The antibody Fv in this example covered a largely β-stranded face of a SLAP domain-containing protein from Gracilibacillus, along with the loops at its edges. This surface was rich in acidic and amide side chains, with a few basic and hydrophobic ones among them.

Target sequence: MQRLLLEDKWKKTISNQDLDIIEKVFNQTKTAEENEQIRIVPIRFAVNHRKDLLCITLIHNYAETNVDLTKVEINIRKNDEILASHLFEENRLQLDAKTSMPWTFIFPEDVIGKHDISGELSIDINYWKND

Starting Fv: VH: QVQLQESGPGLVAPSQSLSITCTVSGFSLTRYRVNWVRQPPGKGLEWLGMILQDGSTYYNSALKSRLSISKDNSKSQVFLKMNSLHTDDTARYYCARALGSELHYWGQGTTVTVSS VL: DIVLTQSPASLSASVGETVTITCRASGNVNNSLAWYQQKQGKSPQLLVYYAKKLADGVPSRFSGSGSGTQYSLKINSLQPDDFGSYYCQHSGNRYTFGGGTKLEIK

All structures and effects on binding described here were computed, not measured, and may be mistaken. Residues are numbered sequentially along each chain, not by an antibody scheme. Each mutant was compared with its parent, the best design up to that point.

The first mutant combined heavy-chain G100L with light-chain S91A and was far less likely to bind, by the model. In CDR-H3, Gly100 had grazed target Asn75, Ile82 and Ser85, while Ser91 in CDR-L3 had hydrogen-bonded to target Asn126. The mutant could not be placed reliably on the target. Leucine may have been too bulky, and alanine lacks serine's hydroxyl, but the two effects could not be separated. The starting Fv remained the parent.

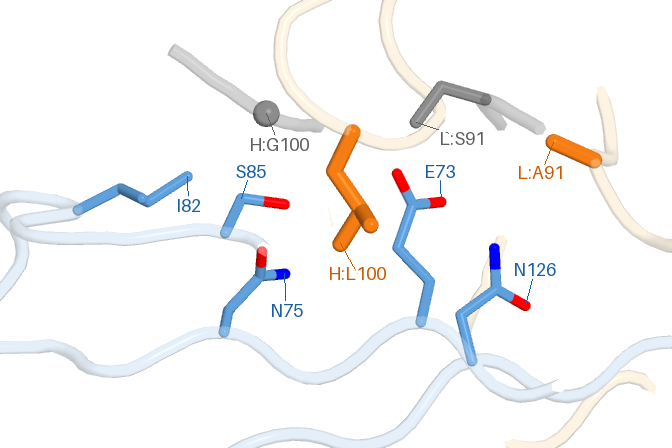
Heavy-chain G100L and light-chain S91A, with old side chains in gray, new ones in orange, and target Glu73, Asn75, Ile82, Ser85 and Asn126 in blue. The close-ups each come from a single predicted structure, whose polar contacts are dashed; the text follows the consensus of the predictions, so the two can differ.

Light-chain N93E made binding more likely in the model. The asparagine in CDR-L3 had made no lasting contact, whereas the glutamate lay against target Trp128, probably because its extra methylene extended its reach. Elsewhere, heavy-chain Ser101 gained a hydrogen bond to target Glu73, and heavy-chain Arg31 traded one with target His115 for one with the Asp110 backbone. This mutant became the parent.

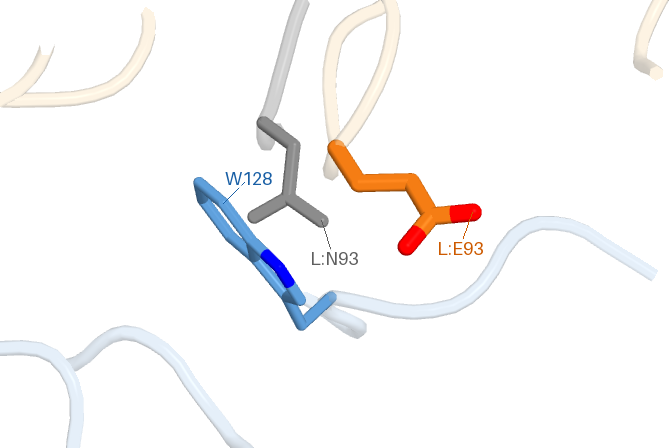
Light-chain N93E beside target Trp128.

With light-chain D56G, G92F and E93D, the model found the Fv far more likely to bind. Glycine removed a CDR-L2 carboxylate that had sat near target Asp80, presumably easing repulsion. In CDR-L3, Phe92 rested against target Tyr127, and Asp93 lay along target Lys129 and hydrogen-bonded to its backbone. The Fv also shifted, giving up hydrogen bonds to target Asn126 while heavy-chain Asp54 gained a salt bridge to target Lys71. All three mutations were carried forward, with the credit undivided.

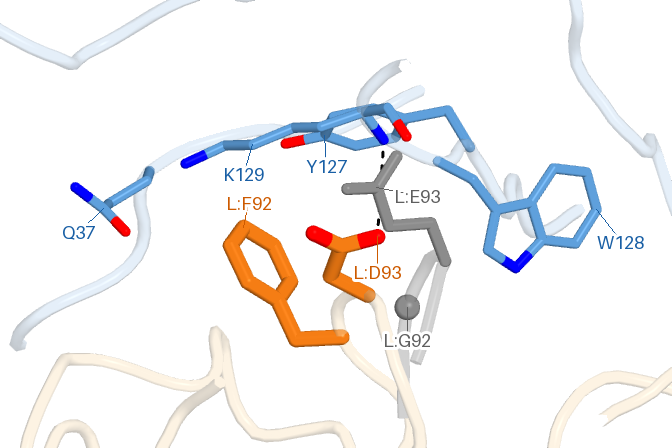
Light-chain E93D and G92F near target Gln37, Tyr127, Trp128 and Lys129, with the parent overlaid on the new pose.

Heavy-chain G100S with light-chain S91G sharply lowered the predicted likelihood of binding. The new heavy-chain serine hydrogen-bonded to target Glu73 and Asn126, and light-chain position 91 had no stable contact before or after. The Fv adopted a different pose, however, so these bonds were not simple additions to the old interface. Moving a glycine from one loop to another may have altered the shape of both. The parent was kept.

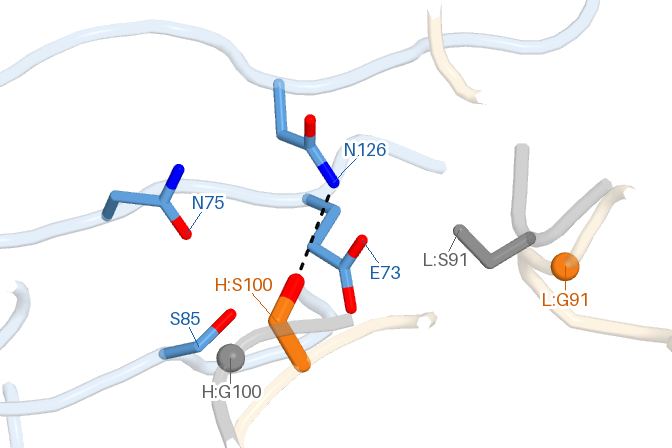
Heavy-chain G100S and light-chain S91G near target Glu73, Asn75, Ser85 and Asn126, with the parent overlaid on the new pose.

Light-chain G56D and D93E, both reversions, left the Fv much less likely to bind, by the model, and were discarded. Asp56 again approached target Asp80, and Glu93 touched target Lys129 without the backbone hydrogen bond. The pose shifted, costing heavy-chain contacts with target Glu73 and Trp128. Since light-chain Phe92 was still present, the earlier gain evidently depended on Gly56, Asp93 or both.

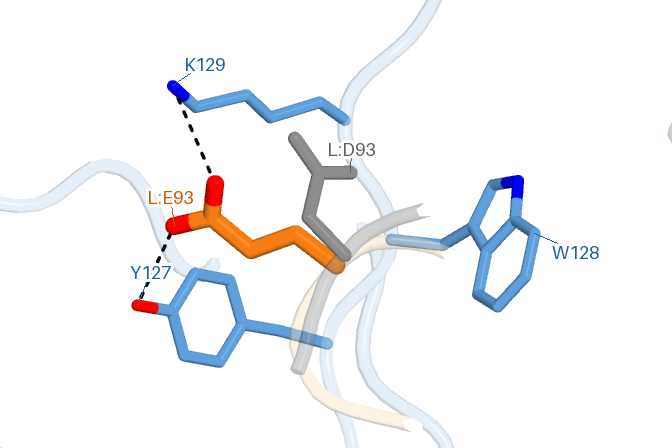
Light-chain D93E beside target Tyr127, Trp128 and Lys129.

A mutant carrying heavy-chain S56G and light-chain N30D and Y49R was predicted to be less likely to bind. Glycine removed a CDR-H2 hydrogen bond to target Lys71, while Asp30 in CDR-L1 preserved the bonds to the backbone of target Gln37 and Ile38. In the light-chain framework, Arg49 turned a hydrogen bond with target Asp80 into a salt bridge, but it also pressed against target Arg77. Repulsion there may have offset the attraction. None of the three was retained.

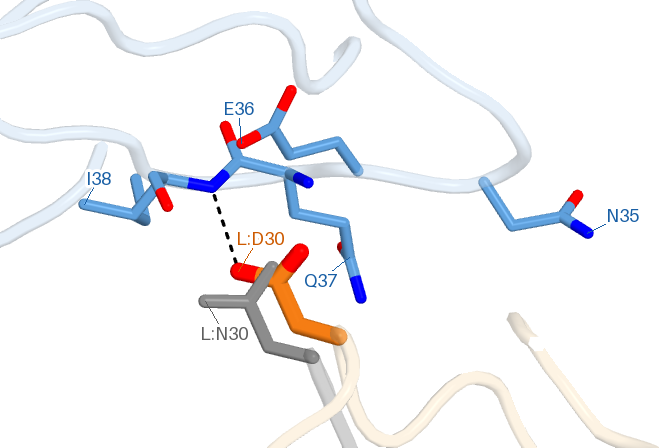
Light-chain N30D beside target Asn35, Glu36, Gln37 and Ile38.

Heavy-chain D54F made the Fv far less likely to bind, by the model, and was dropped. This CDR-H2 aspartate had touched target Leu87 and formed a salt bridge with Lys71, although it also lay near Glu89. With phenylalanine, no dependable pose emerged. The salt bridge was probably worth more than any relief of repulsion, and the ring may also have fitted poorly.

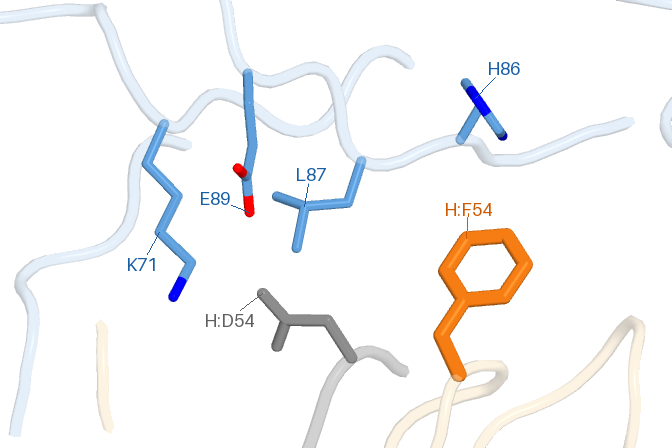
Heavy-chain D54F among target Lys71, His86, Leu87 and Glu89.

Heavy-chain H104Y together with light-chain S32K raised the modelled likelihood of binding. In CDR-L1, Ser32 no longer held a steady contact, but the longer lysine hydrogen-bonded to target Asn126 and the backbone of Ile125. Heavy-chain Tyr32 also settled against target Ser85. Neither residue at heavy-chain position 104 engaged the target, so the lysine was the more plausible cause, though it was not tested alone. Both mutations entered the new parent.

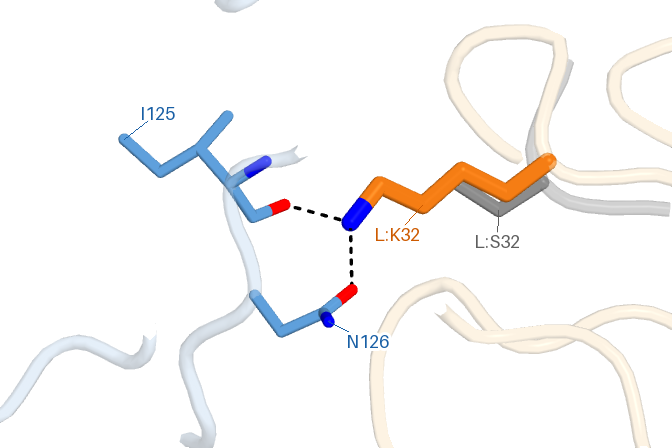
Light-chain S32K beside target Ile125 and Asn126.

After heavy-chain R31S and Y32F and light-chain N30D, the model rated binding about as likely as before. In CDR-H1, Ser31 gave up arginine's salt bridge to target Asp110 and contact with Val111, and its backbone bonded to target Ser85 instead. Heavy-chain Phe32 touched target Ile82 as well as Ser85, and light-chain Asp30 again kept the bonds to the target backbone. The Asp110 salt bridge thus appeared dispensable, unless the other changes compensated. The parent stayed.

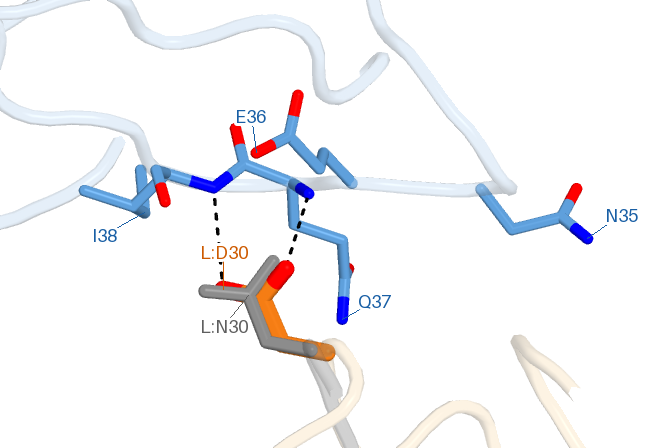
Light-chain N30D alongside target Asn35, Glu36, Gln37 and Ile38.

Heavy-chain L52W and Q53L, joined by light-chain Y49E, made binding far less likely in the model. In CDR-H2, Trp52 added target Glu73 to its contacts with Leu87 and Trp128, but Leu53 could not replace glutamine's hydrogen bond to Glu73. Light-chain Glu49 paired with target Arg77, while heavy-chain Asp54 lost its salt bridge to Lys71. As with D54F, disruption of the polar contacts of CDR-H2 was a reasonable explanation. The mutant was set aside.

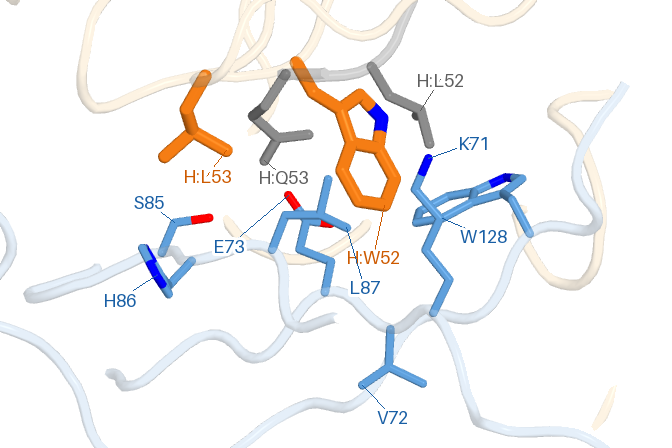
Heavy-chain L52W and Q53L near target Lys71, Glu73, Ser85, Leu87 and Trp128.

Heavy-chain Y32N and Y58I left the predicted chance of binding essentially unchanged and were not adopted. Asn32 lost the contact with target Ser85, whereas Ile58 lay against target Trp128 as the tyrosine had. An aliphatic side chain seemed able to cover the indole about as well as an aromatic one.

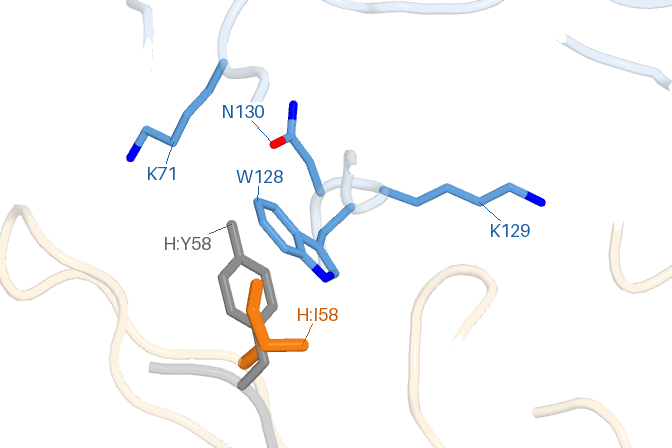
Heavy-chain Y58I near target Lys71, Trp128, Lys129 and Asn130.

The mutant with heavy-chain S101T and light-chain A55S was, by the model, about as likely to bind as the parent, which was retained. In CDR-H3, Thr101 turned a glancing contact with target Asn126 into a hydrogen bond. In CDR-L2, Ser55 lost alanine's faint contact with target Asp80. A new hydrogen bond often gains little because it replaces one made with water, as may have happened here.

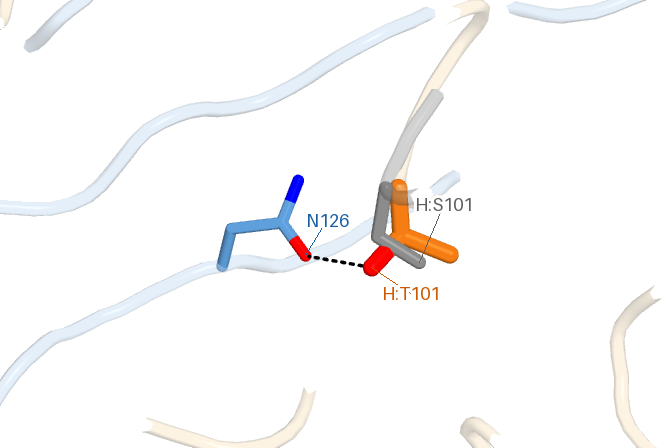
Heavy-chain S101T beside target Asn126.

Heavy-chain L99V with light-chain N30E reduced the computed likelihood of binding. In CDR-H3, leucine had spanned target Asp80 and Ile82, but the shorter valine reached only Ile82. Light-chain Glu30 kept the bonds to the backbone of target Gln37 and Ile38, yet its neighbors Asn28 and Asn31 lost contacts with target Gln37 and Glu34, respectively. Either mutation could have been responsible, and neither was kept.

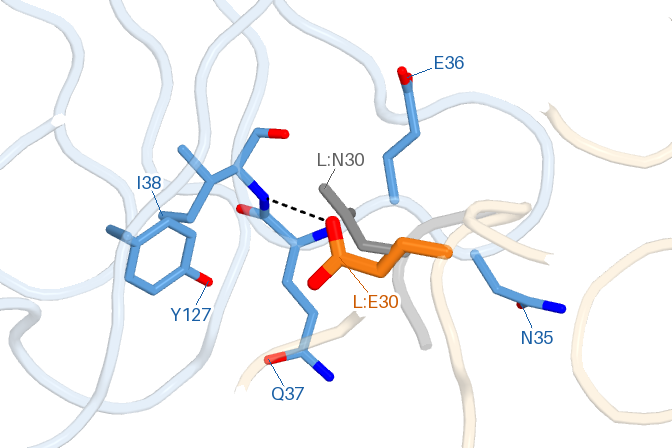
Light-chain N30E near target Asn35, Glu36, Gln37, Ile38 and Tyr127.

Heavy-chain Y32V made binding neither more nor less likely to any clear degree, by the model. Valine did not maintain tyrosine's contact with target Ser85, while heavy-chain Ser101 gained a hydrogen bond to target Asn126 and light-chain Tyr49 met Asp80. Together with the phenylalanine and asparagine mutants, this suggested that the position did not need a ring. The parent was unchanged.

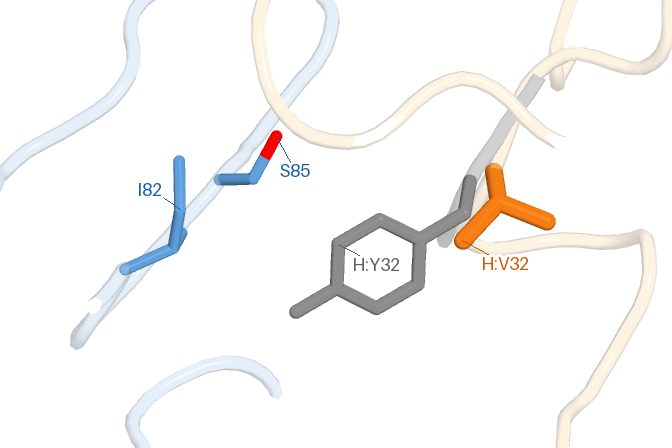
Heavy-chain Y32V beside target Ile82 and Ser85.

With heavy-chain L99F and G100Y, the model judged the Fv less likely to bind. Phe99 touched target Asp80 but no longer Ile82, and Tyr100 lay against target Arg77 and hydrogen-bonded to Asp80. Arg77, in turn, lost its salt bridge with heavy-chain Glu102 and its contact with light-chain Tyr49. The larger side chains apparently made their contacts at the expense of existing ones, and the pair was not carried forward.

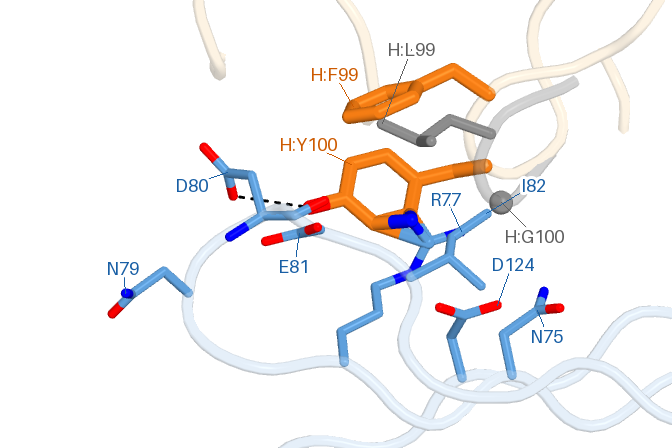
Heavy-chain G100Y and L99F near target Asn75, Arg77, Asp80, Ile82 and Asp124.

The best design overall carried heavy-chain H104Y and light-chain S32K, D56G, G92F and N93D. By the model, it was far more likely to bind than the starting Fv, and its interface was predicted with confidence.

Final Fv: VH: QVQLQESGPGLVAPSQSLSITCTVSGFSLTRYRVNWVRQPPGKGLEWLGMILQDGSTYYNSALKSRLSISKDNSKSQVFLKMNSLHTDDTARYYCARALGSELYYWGQGTTVTVSS VL: DIVLTQSPASLSASVGETVTITCRASGNVNNKLAWYQQKQGKSPQLLVYYAKKLAGGVPSRFSGSGSGTQYSLKINSLQPDDFGSYYCQHSFDRYTFGGGTKLEIK

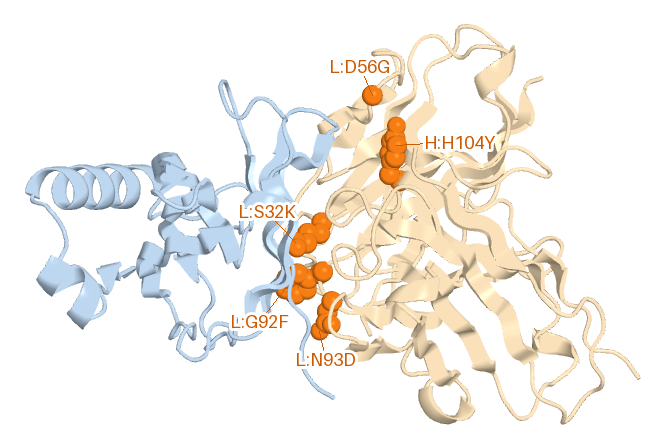
The final complex, with the target in pale blue, the Fv in pale orange and the side chains that differ from the start as orange spheres.

Against this target, the predictions favored a light chain that engaged the target segment from Ile125 to Lys129. It did so with a long hydrogen-bond donor at position 32, an aromatic ring at 92 and a short carboxylate at 93, while glycine at 56 kept negative charge away from target Asp80. These residues arrived in groups, so their individual shares remained uncertain.

In the heavy chain, the predictions favored keeping Asp54 opposite target Lys71, polar Gln53 and basic Arg33 opposite Glu73, and Glu102 opposite Arg77. They also favored hydrophobic cover for target Leu87, Trp128 and Ile82, supplied by heavy-chain Leu52 and Leu99. Heavy-chain position 32 tolerated varied side chains, and 31, 58 and 101 also seemed permissive. The changes to avoid, by the model, were hydrophobic replacements for the polar residues of CDR-H2, new like charges beside target Asp80 or Arg77, and probably any side chain in place of heavy-chain Gly100, although that glycine was never mutated alone.